# Shaping a minibinder for a cyanobacterial AAA family ATPase

Target, an AAA family ATPase from Cyanophyceae (possibly a single domain): MIRWLRLINFKAFENQLFEFRPLTLFSGLNSTGKSSVLQSLLLLRQSHQQELLEELGLALNGDLVRIGNAQDAFCESAQEDYIEFEIICENGIKGIWRFNYELDKKETDLLDLDFSSSTKPDNSIYQSSIFNKNFHYLQAERIGPRLVNEMSELLT

Starting binder, 87 residues: NLEDIDFEFDVKDEVKVKVDGGKIITYKSLRDYLREPLKNGDQIFILLEGISEEDKELTQEQLNLKNKQFFIHFLGIDPDEVKVISQ

Predicted structure:
């Protein structure tokens, strides 16, 4: 089970640690409908499903989430030209993925993996819930008596 | 007792879930969708989108507590097993 996620230079986050529980809710007062934290998990998941994550990179657009291009993903205040995700499971298994941000490739939708700085393909993290059939996520809208109208487009 | 809880979500409505490979699975309700994951002890993430009319005057802290209490009661989960992240 995933306990911790660190986001480095992703979206609004320069360096932020998030703690998870068996049930984690993403909530906001403004109906943004977007969670950068959930998006990071879905980016890792879809990149692994496309067989890219372990050796090639991060797919920014796929079946689970579409966030745009490299410039859309990169933190505007970043001090260094990379995006990094770190996952720590309750059992201590850990995954780190660093992706290069290249100033001449701002329009790309695949971030190249820094292989030397990232978790190897044989790591046990790839057997965690985020990468298997038992990953569960949904989007639920709380609009007065009209919740059903928005839930007809729920994604896994 | 989950049947005595006043839900802000209509838990009887069908939920359509897109799974790996684009396949759509239809569930009779949100509770039906979550039944097997909860039984198996799986990890679950829920993006709560939008604000009901009655909740518009709440602070973010009040909204987080209300949403947390709803899912604790709706699913019968230990409070220590639920986290709310706001952005």
């Amino acid at each position: 089970m995933i306990r911790w996620l660190r986001l480095i230079n992703f979206k609004a986050f320069e360096n932020q640690l998030f703690e998870f529980r068996p049930l984690t809710l993403f909530s906001g007062l403004n109906s943004t409908g977007k969670s950068s934290v959930l998006q990071s998990l879905l980016l890792l998941r879809q990149s692994h499903q496309q067989e890219l994550l372990e050796e090639l990179g991060l797919a920014l657009n796929g079946d689970l989430v579409r966030i745009g291009n490299a410039q859309d993903a990169f933190c505007e205040s970043a001090q260094e030209d990379y995006i990094e995700f770190e996952i720590i499971c309750e059992n201590g298994i850990k995954g780190i993925w660093r992706f290069n941000y290249e100033l001449d490739k701002k329009e790309t939708d695949l971030l190249d993996l820094d292989f030397s700085s990232s978790t190897k393909p044989d790591n046990s993290i790839y057997q965690s819930s985020i990468f298997n059939k038992n990953f569960h996520y949904l989007q639920a809208e709380r609009i007065g008596p009209r919740l059903v109208n928005e839930m007809s487009e729920l994604l896994t | 007792n989950l049947e005595d809880i006043d839900f802000e979500f209509d838990v009887k409505d069908e939920v359509k879930v897109k799974v790996d490979g684009g396949k759509i699975i239809t569930y009779k309700s949100l509770r039906d969708y979550l039944r097997e994951p909860l039984k198996n002890g799986d990890q679950i993430f829920i993006l709560l989108e939008g604000i009901s009319e009655e909740d518009k005057e709440l602070t973010q802290e009040q909204l987080n507590l209300k949403n947390k209490q709803f899912f604790i009661h709706f699913l019968g989960i230990d409070p220590d097993e639920v986290k709310v992240i706001s952005q």

The site is built on backbone pairing. Binder strand 3 runs between target segments Pro22 to Phe26 and His136 to Arg142, while binder strand 4 follows target Leu23 to Ser27. Hydrophobic target side chains, including Leu23, Leu25, Phe26 and Leu138, line this sheet.

All structures and outcomes here are computed, and none has been checked by experiment. Each variant makes its replacements in the running best, initially the starting binder.

## Helix 3 and the paired strands

What does replacing phenylalanine 71 with tyrosine do?

Prediction: The modelled interaction gets stronger, and this variant becomes the running best. In helix 3, phenylalanine touches target Leu23 and Leu25, whereas tyrosine keeps only Leu25. The binder also shifts, bringing its Val17 against target Leu138 and Ala140. The local contacts alone do not explain the gain.

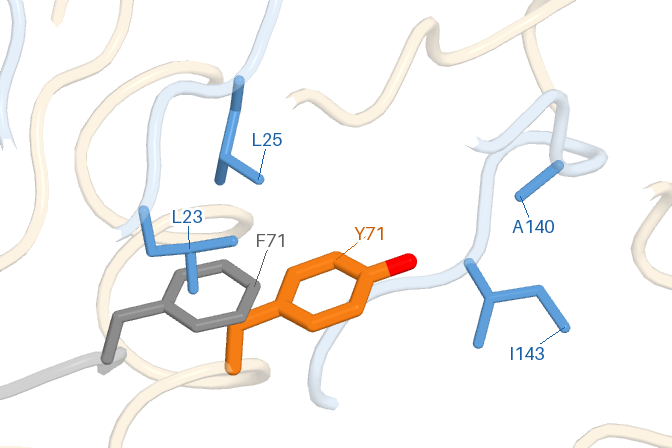
Phenylalanine 71 to tyrosine near target Leu23 and Leu25, with the old side chain gray, the new one orange and target residues blue. Throughout, dashed lines are the polar contacts of just the one model drawn; some don't hold up in repeat predictions, and the text doesn't count them.

How does leucine 47 to glutamine fare?

Prediction: Predicted affinity is about the same, so leucine stays. This strand 3 position trades contact with target Gly33 and Leu38 for contact with Lys34 and hydrogen bonds to the backbone of Phe26 and Ser35. The new bonds may offset the lost hydrophobic packing.

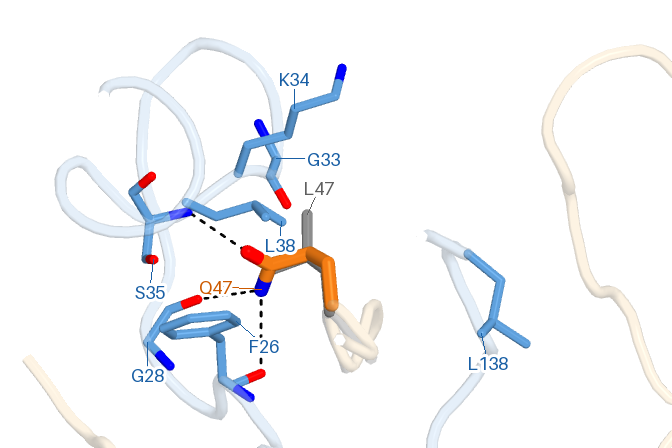
Leucine 47 to glutamine among target Phe26, Lys34, Ser35 and Leu38.

What if leucine 47 to glutamine accompanies lysine 83 to serine?

Prediction: The predicted effect is neutral, and neither is kept. Binder Gln47 again bonds to the target backbone. In strand 4, Ser83 gives up lysine's salt bridge to target Glu19 and hydrogen-bonds to target Thr24.

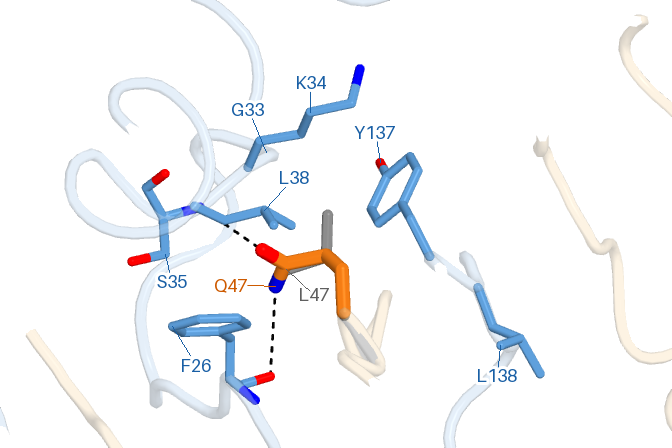
Leucine 47 to glutamine beside target Phe26, Ser35 and Leu38.

And lysine 83 to serine alone?

Prediction: The modelled interaction holds steady, leaving the running best unchanged. The same exchange of target Glu19 for Thr24 occurs. Backbone pairing with target Leu23 and Leu25 survives, which may explain why either side chain serves.

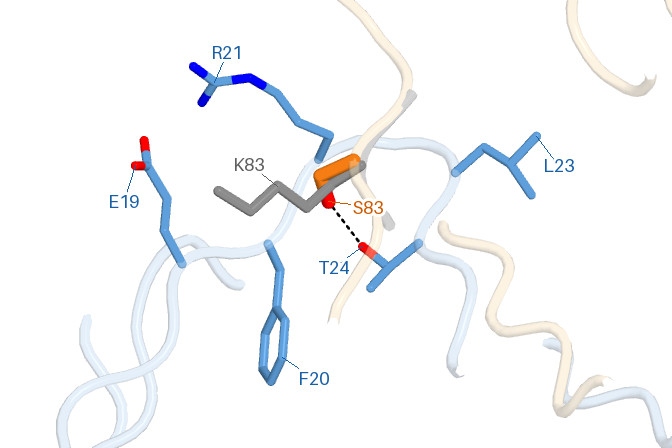
Lysine 83 to serine near target Glu19, Arg21 and Thr24.

## The loops, strand 1 and helix 1

What follows from phenylalanine 9 to tyrosine?

Prediction: Binding is about as likely as before, by the model, and phenylalanine remains. This loop position loses its contact with target Pro145, suggesting that the contact contributes little.

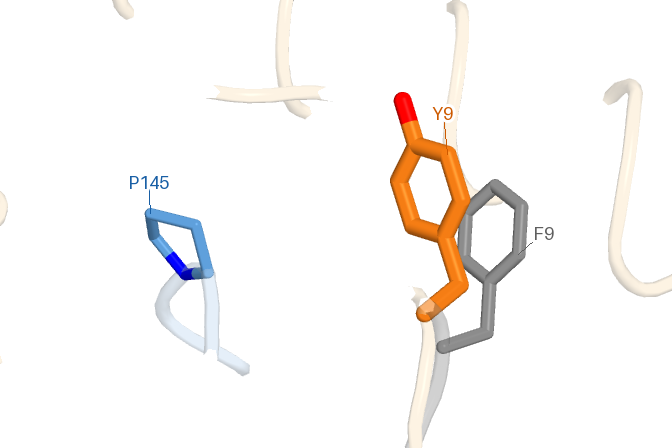
Phenylalanine 9 to tyrosine, with target Pro145.

What about valine 17 to threonine with tyrosine 27 to arginine?

Prediction: There is little change in predicted affinity, and the pair is set aside. Valine in strand 1 rests against target Leu138 and Ala140, and tyrosine in helix 1 against target Ile143. Neither replacement holds a lasting contact, but binder Tyr33 now reaches target Leu138, perhaps compensating.

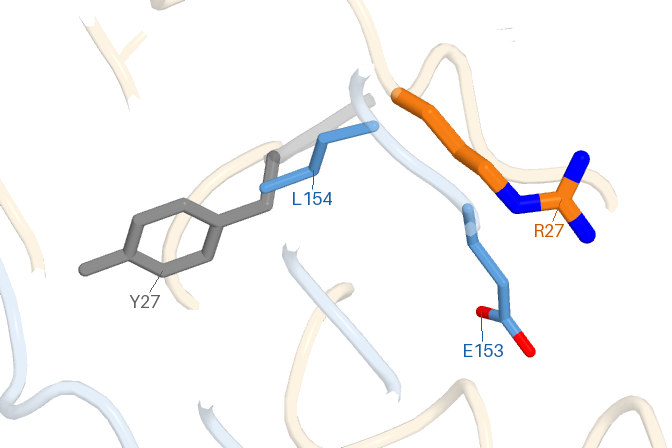
Tyrosine 27 to arginine near target Glu153 and Leu154, with the old binder overlaid on the new pose.

How do isoleucine 51 to leucine and lysine 83 to serine behave together?

Prediction: Their predicted effect is neutral, so the running best stands. Either hydrophobic side chain at loop position 51 covers target Leu29, and binder Ser83 repeats its exchange of polar partners.

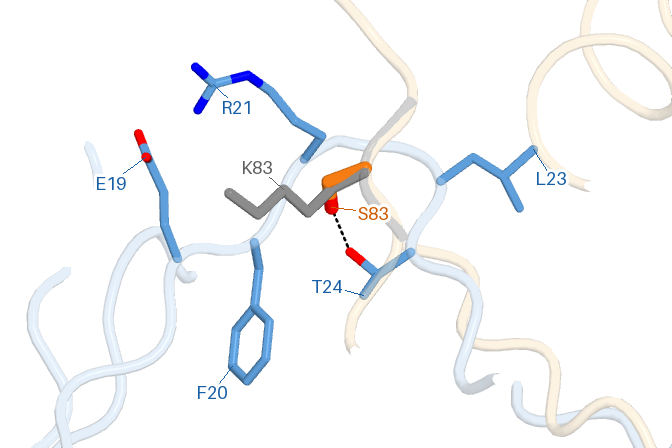
Lysine 83 to serine beside target Glu19 and Thr24.

What happens with proline 37 to leucine?

Prediction: The modelled interaction is essentially unchanged, and proline stays. Both residues lean on target His136 from helix 1. Elsewhere, binder Leu38 gains target Pro22 while binder Val17 loses its packing, possibly an even trade.

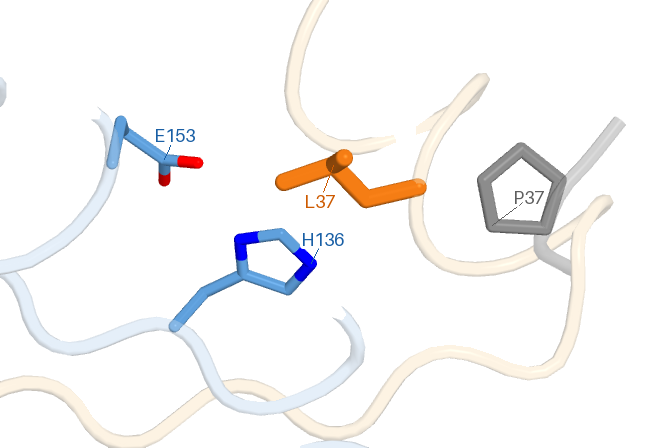
Proline 37 to leucine near target His136 and Glu153, with the old binder overlaid on the new pose.

## The sheet and its neighboring helix

What comes of lysine 66 to valine with valine 82 to aspartate?

Prediction: This variant is far less likely to bind, by the model, and is dropped. Position 66 in helix 3 loses target Gly144, and position 82 in strand 4 loses target Leu23 and Leu25. The binder shifts, and its Asp20 no longer pairs with target Tyr137. A charge facing two leucines is a plausible cause, although neither replacement is tested alone.

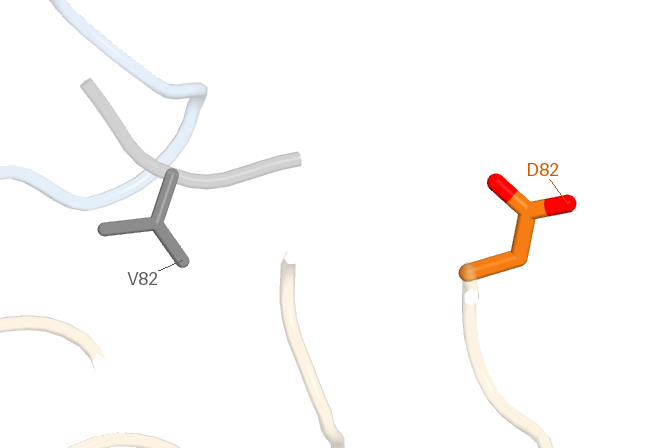
Valine 82 to aspartate, with the old binder overlaid on the new pose and no target residue close enough to draw.

What if isoleucine 44 to serine, phenylalanine 70 to methionine and glutamate 81 to leucine are combined?

Prediction: Predicted affinity decreases, and none is carried forward. Ser44 keeps strand 3's backbone pairing but loses isoleucine's packing against target Leu23 and His136. In helix 3, Met70 lacks the ring's contacts with target Ile143, Gly144 and Pro145. Binder loop position 81 keeps its partners. Lost packing at 44, 70 or both probably accounts for the decline.

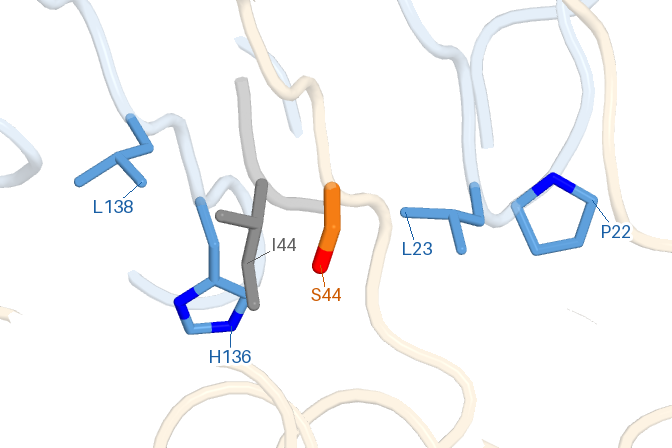
Isoleucine 44 to serine among target Pro22, Leu23 and His136.

How does leucine 47 to lysine fare alongside leucine 75 to isoleucine?

Prediction: The modelled interaction gets weaker, so both leucines remain. Binder Lys47 keeps the backbone pairing and hydrogen-bonds to target Ser31, but lies against target Lys34 and Leu38, where a positive charge may be costly. In helix 3, position 75 loses a marginal contact with target Leu23. The two effects cannot be separated.

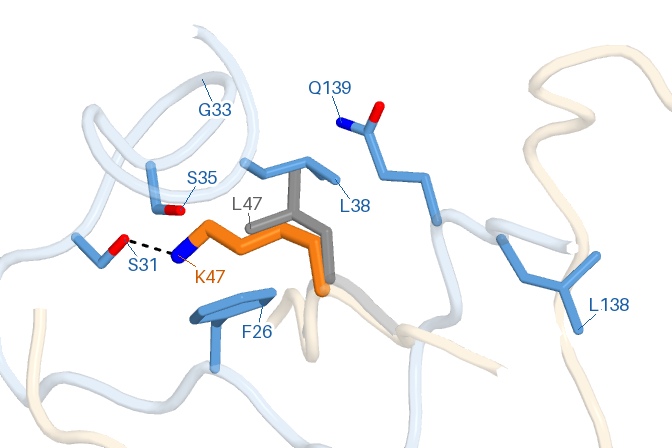
Leucine 47 to lysine near target Ser31, Leu38 and Gln139.

What results from leucine 47 to glutamine, asparagine 67 to aspartate and lysine 83 to serine?

Prediction: The predicted effect is positive, and all three enter the running best. Asp67 in helix 3 preserves asparagine's hydrogen bond to target Ser27 and adds a salt bridge to target Arg142. Binder Gln47 and Ser83 make much the same bonds as before. Because that pair is neutral without it, Asp67 appears to make the difference, probably through its charge. Whether it needs the other two is untested.

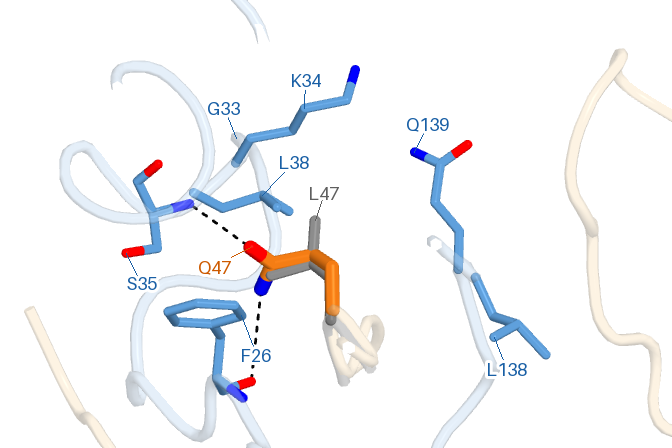
Leucine 47 to glutamine with target Phe26, Lys34 and Ser35.

## Strand 3 and its surroundings

What does glutamate 49 to aspartate do?

Prediction: Predicted affinity stays level, and glutamate is retained. The shorter side chain at the end of strand 3 loses a hydrogen bond to target Gln139 but still pairs with target Ala140 and Arg142 through the backbone. That side-chain bond seems dispensable.

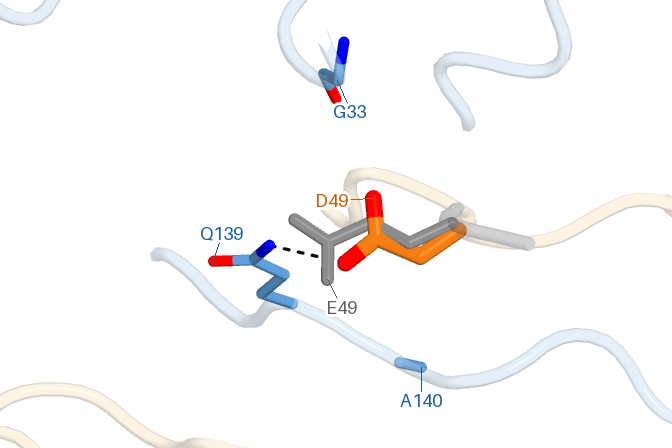
Glutamate 49 to aspartate beside target Gln139 and Ala140.

What about tyrosine 71 to phenylalanine, glutamate 81 to lysine and serine 83 to lysine?

Prediction: The model finds binding about equally likely, and the running best stands. Binder Phe71 still touches target Leu25, and both lysines keep their backbone pairing, although serine's bonds to target Arg21 and Thr24 disappear. Tyrosine's earlier advantage is not evident in this combination, so it may depend on context.

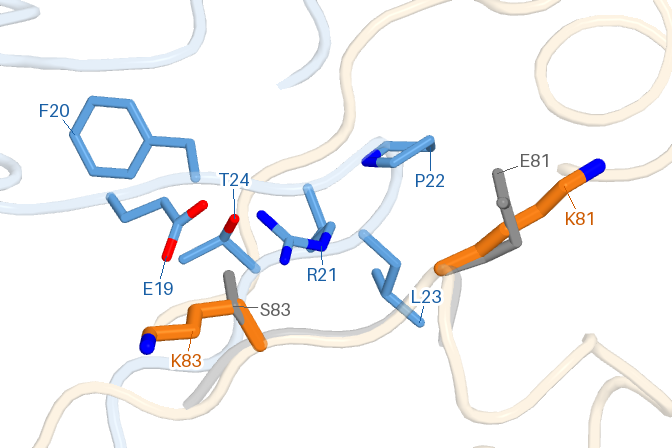
Serine 83 to lysine and glutamate 81 to lysine along target Glu19 to Thr24.

How do valine 15 to glutamate and glutamate 49 to isoleucine fare?

Prediction: Predicted affinity increases, and both join the running best. Loop position 15 exchanges contact with target Ile143 for a salt bridge to target Arg146. Binder Ile49 gives up the hydrogen bond to target Gln139 and instead lies against Gln139, Ala140 and Glu141. Backbone pairing with target Glu141 also passes from binder Lys16 to Lys18. The gain could come from the charge pair, the packing or both.

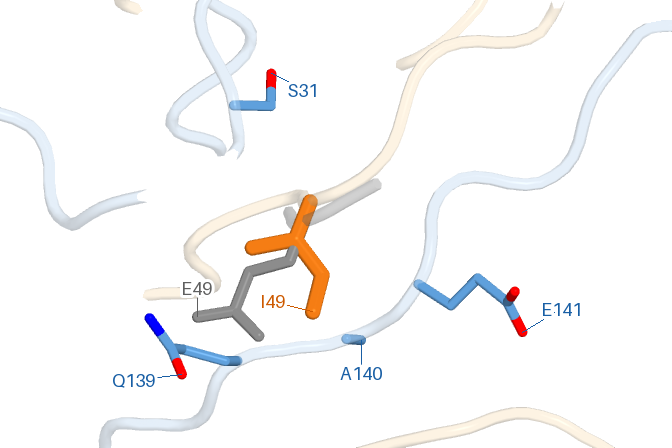
Glutamate 49 to isoleucine near target Gln139, Ala140 and Glu141.

What happens with valine 17 to arginine, phenylalanine 45 to tyrosine and isoleucine 49 to valine?

Prediction: The predicted effect is negative, and the variant is discarded. In strand 3, Tyr45 keeps target Phe20, Phe26, Leu41 and Phe135 but loses Ile2 and Thr24; its hydroxyl may suit this oily pocket poorly. Binder Val49 loses packing against target Ala140, and position 17 loses a faint contact with target Glu141. The salt bridge from binder Glu15 also disappears. No single replacement can be blamed.

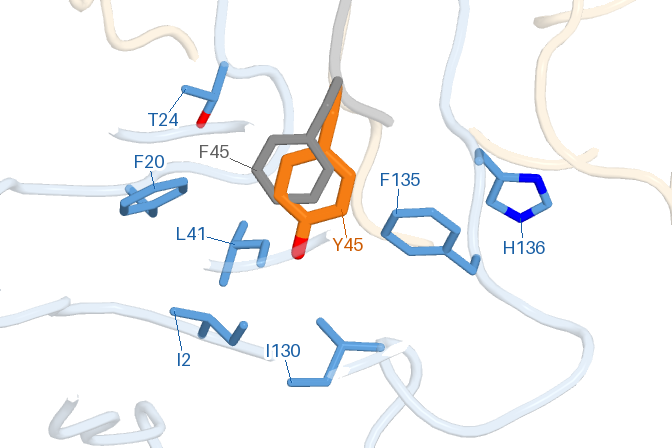
Phenylalanine 45 to tyrosine among target Ile2, Phe20, Leu41 and Phe135.

## The whole interface

The overall best carries Glu15, Gln47, Ile49, Asp67, Tyr71 and Ser83. It has a confidently modelled interface and is far more likely to bind than the starting design, by the model.

Its sequence: NLEDIDFEFDVKDEEKVKVDGGKIITYKSLRDYLREPLKNGDQIFIQLIGISEEDKELTQEQLNLKDKQFYIHFLGIDPDEVSVISQ

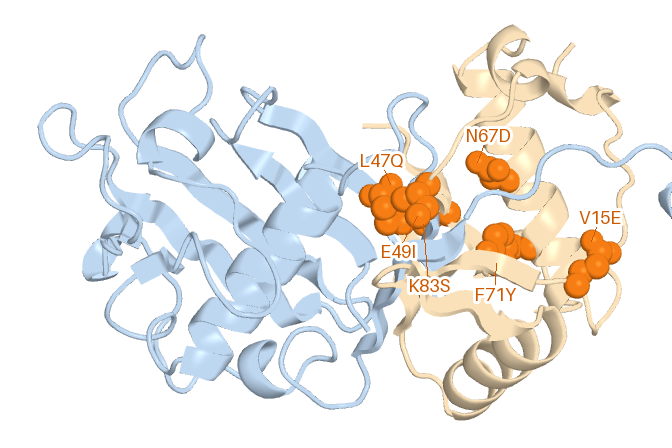
The final complex, with the target pale blue, the binder pale orange and side chains that differ from the start as orange spheres.

The predictions favor a binder whose strands 3 and 4 pair with the target's sheet and present hydrophobic side chains: Ile44, Phe45, Ile46, Val82 and Ile85, supported by aromatic rings at 70 and 71. Around that core, they favor an acid at 67 facing target Arg142, and an acid at 15 facing target Arg146 combined with isoleucine at 49. Binder position 47 accepts leucine or glutamine, and 83 accepts lysine or serine.

The models disfavor variants with aspartate at 82, lysine at 47, tyrosine at 45, or reduced packing at 44 and 70. Each warning comes from combined replacements, but together they suggest keeping the hydrophobic core filled and placing charges where the target offers an opposite one.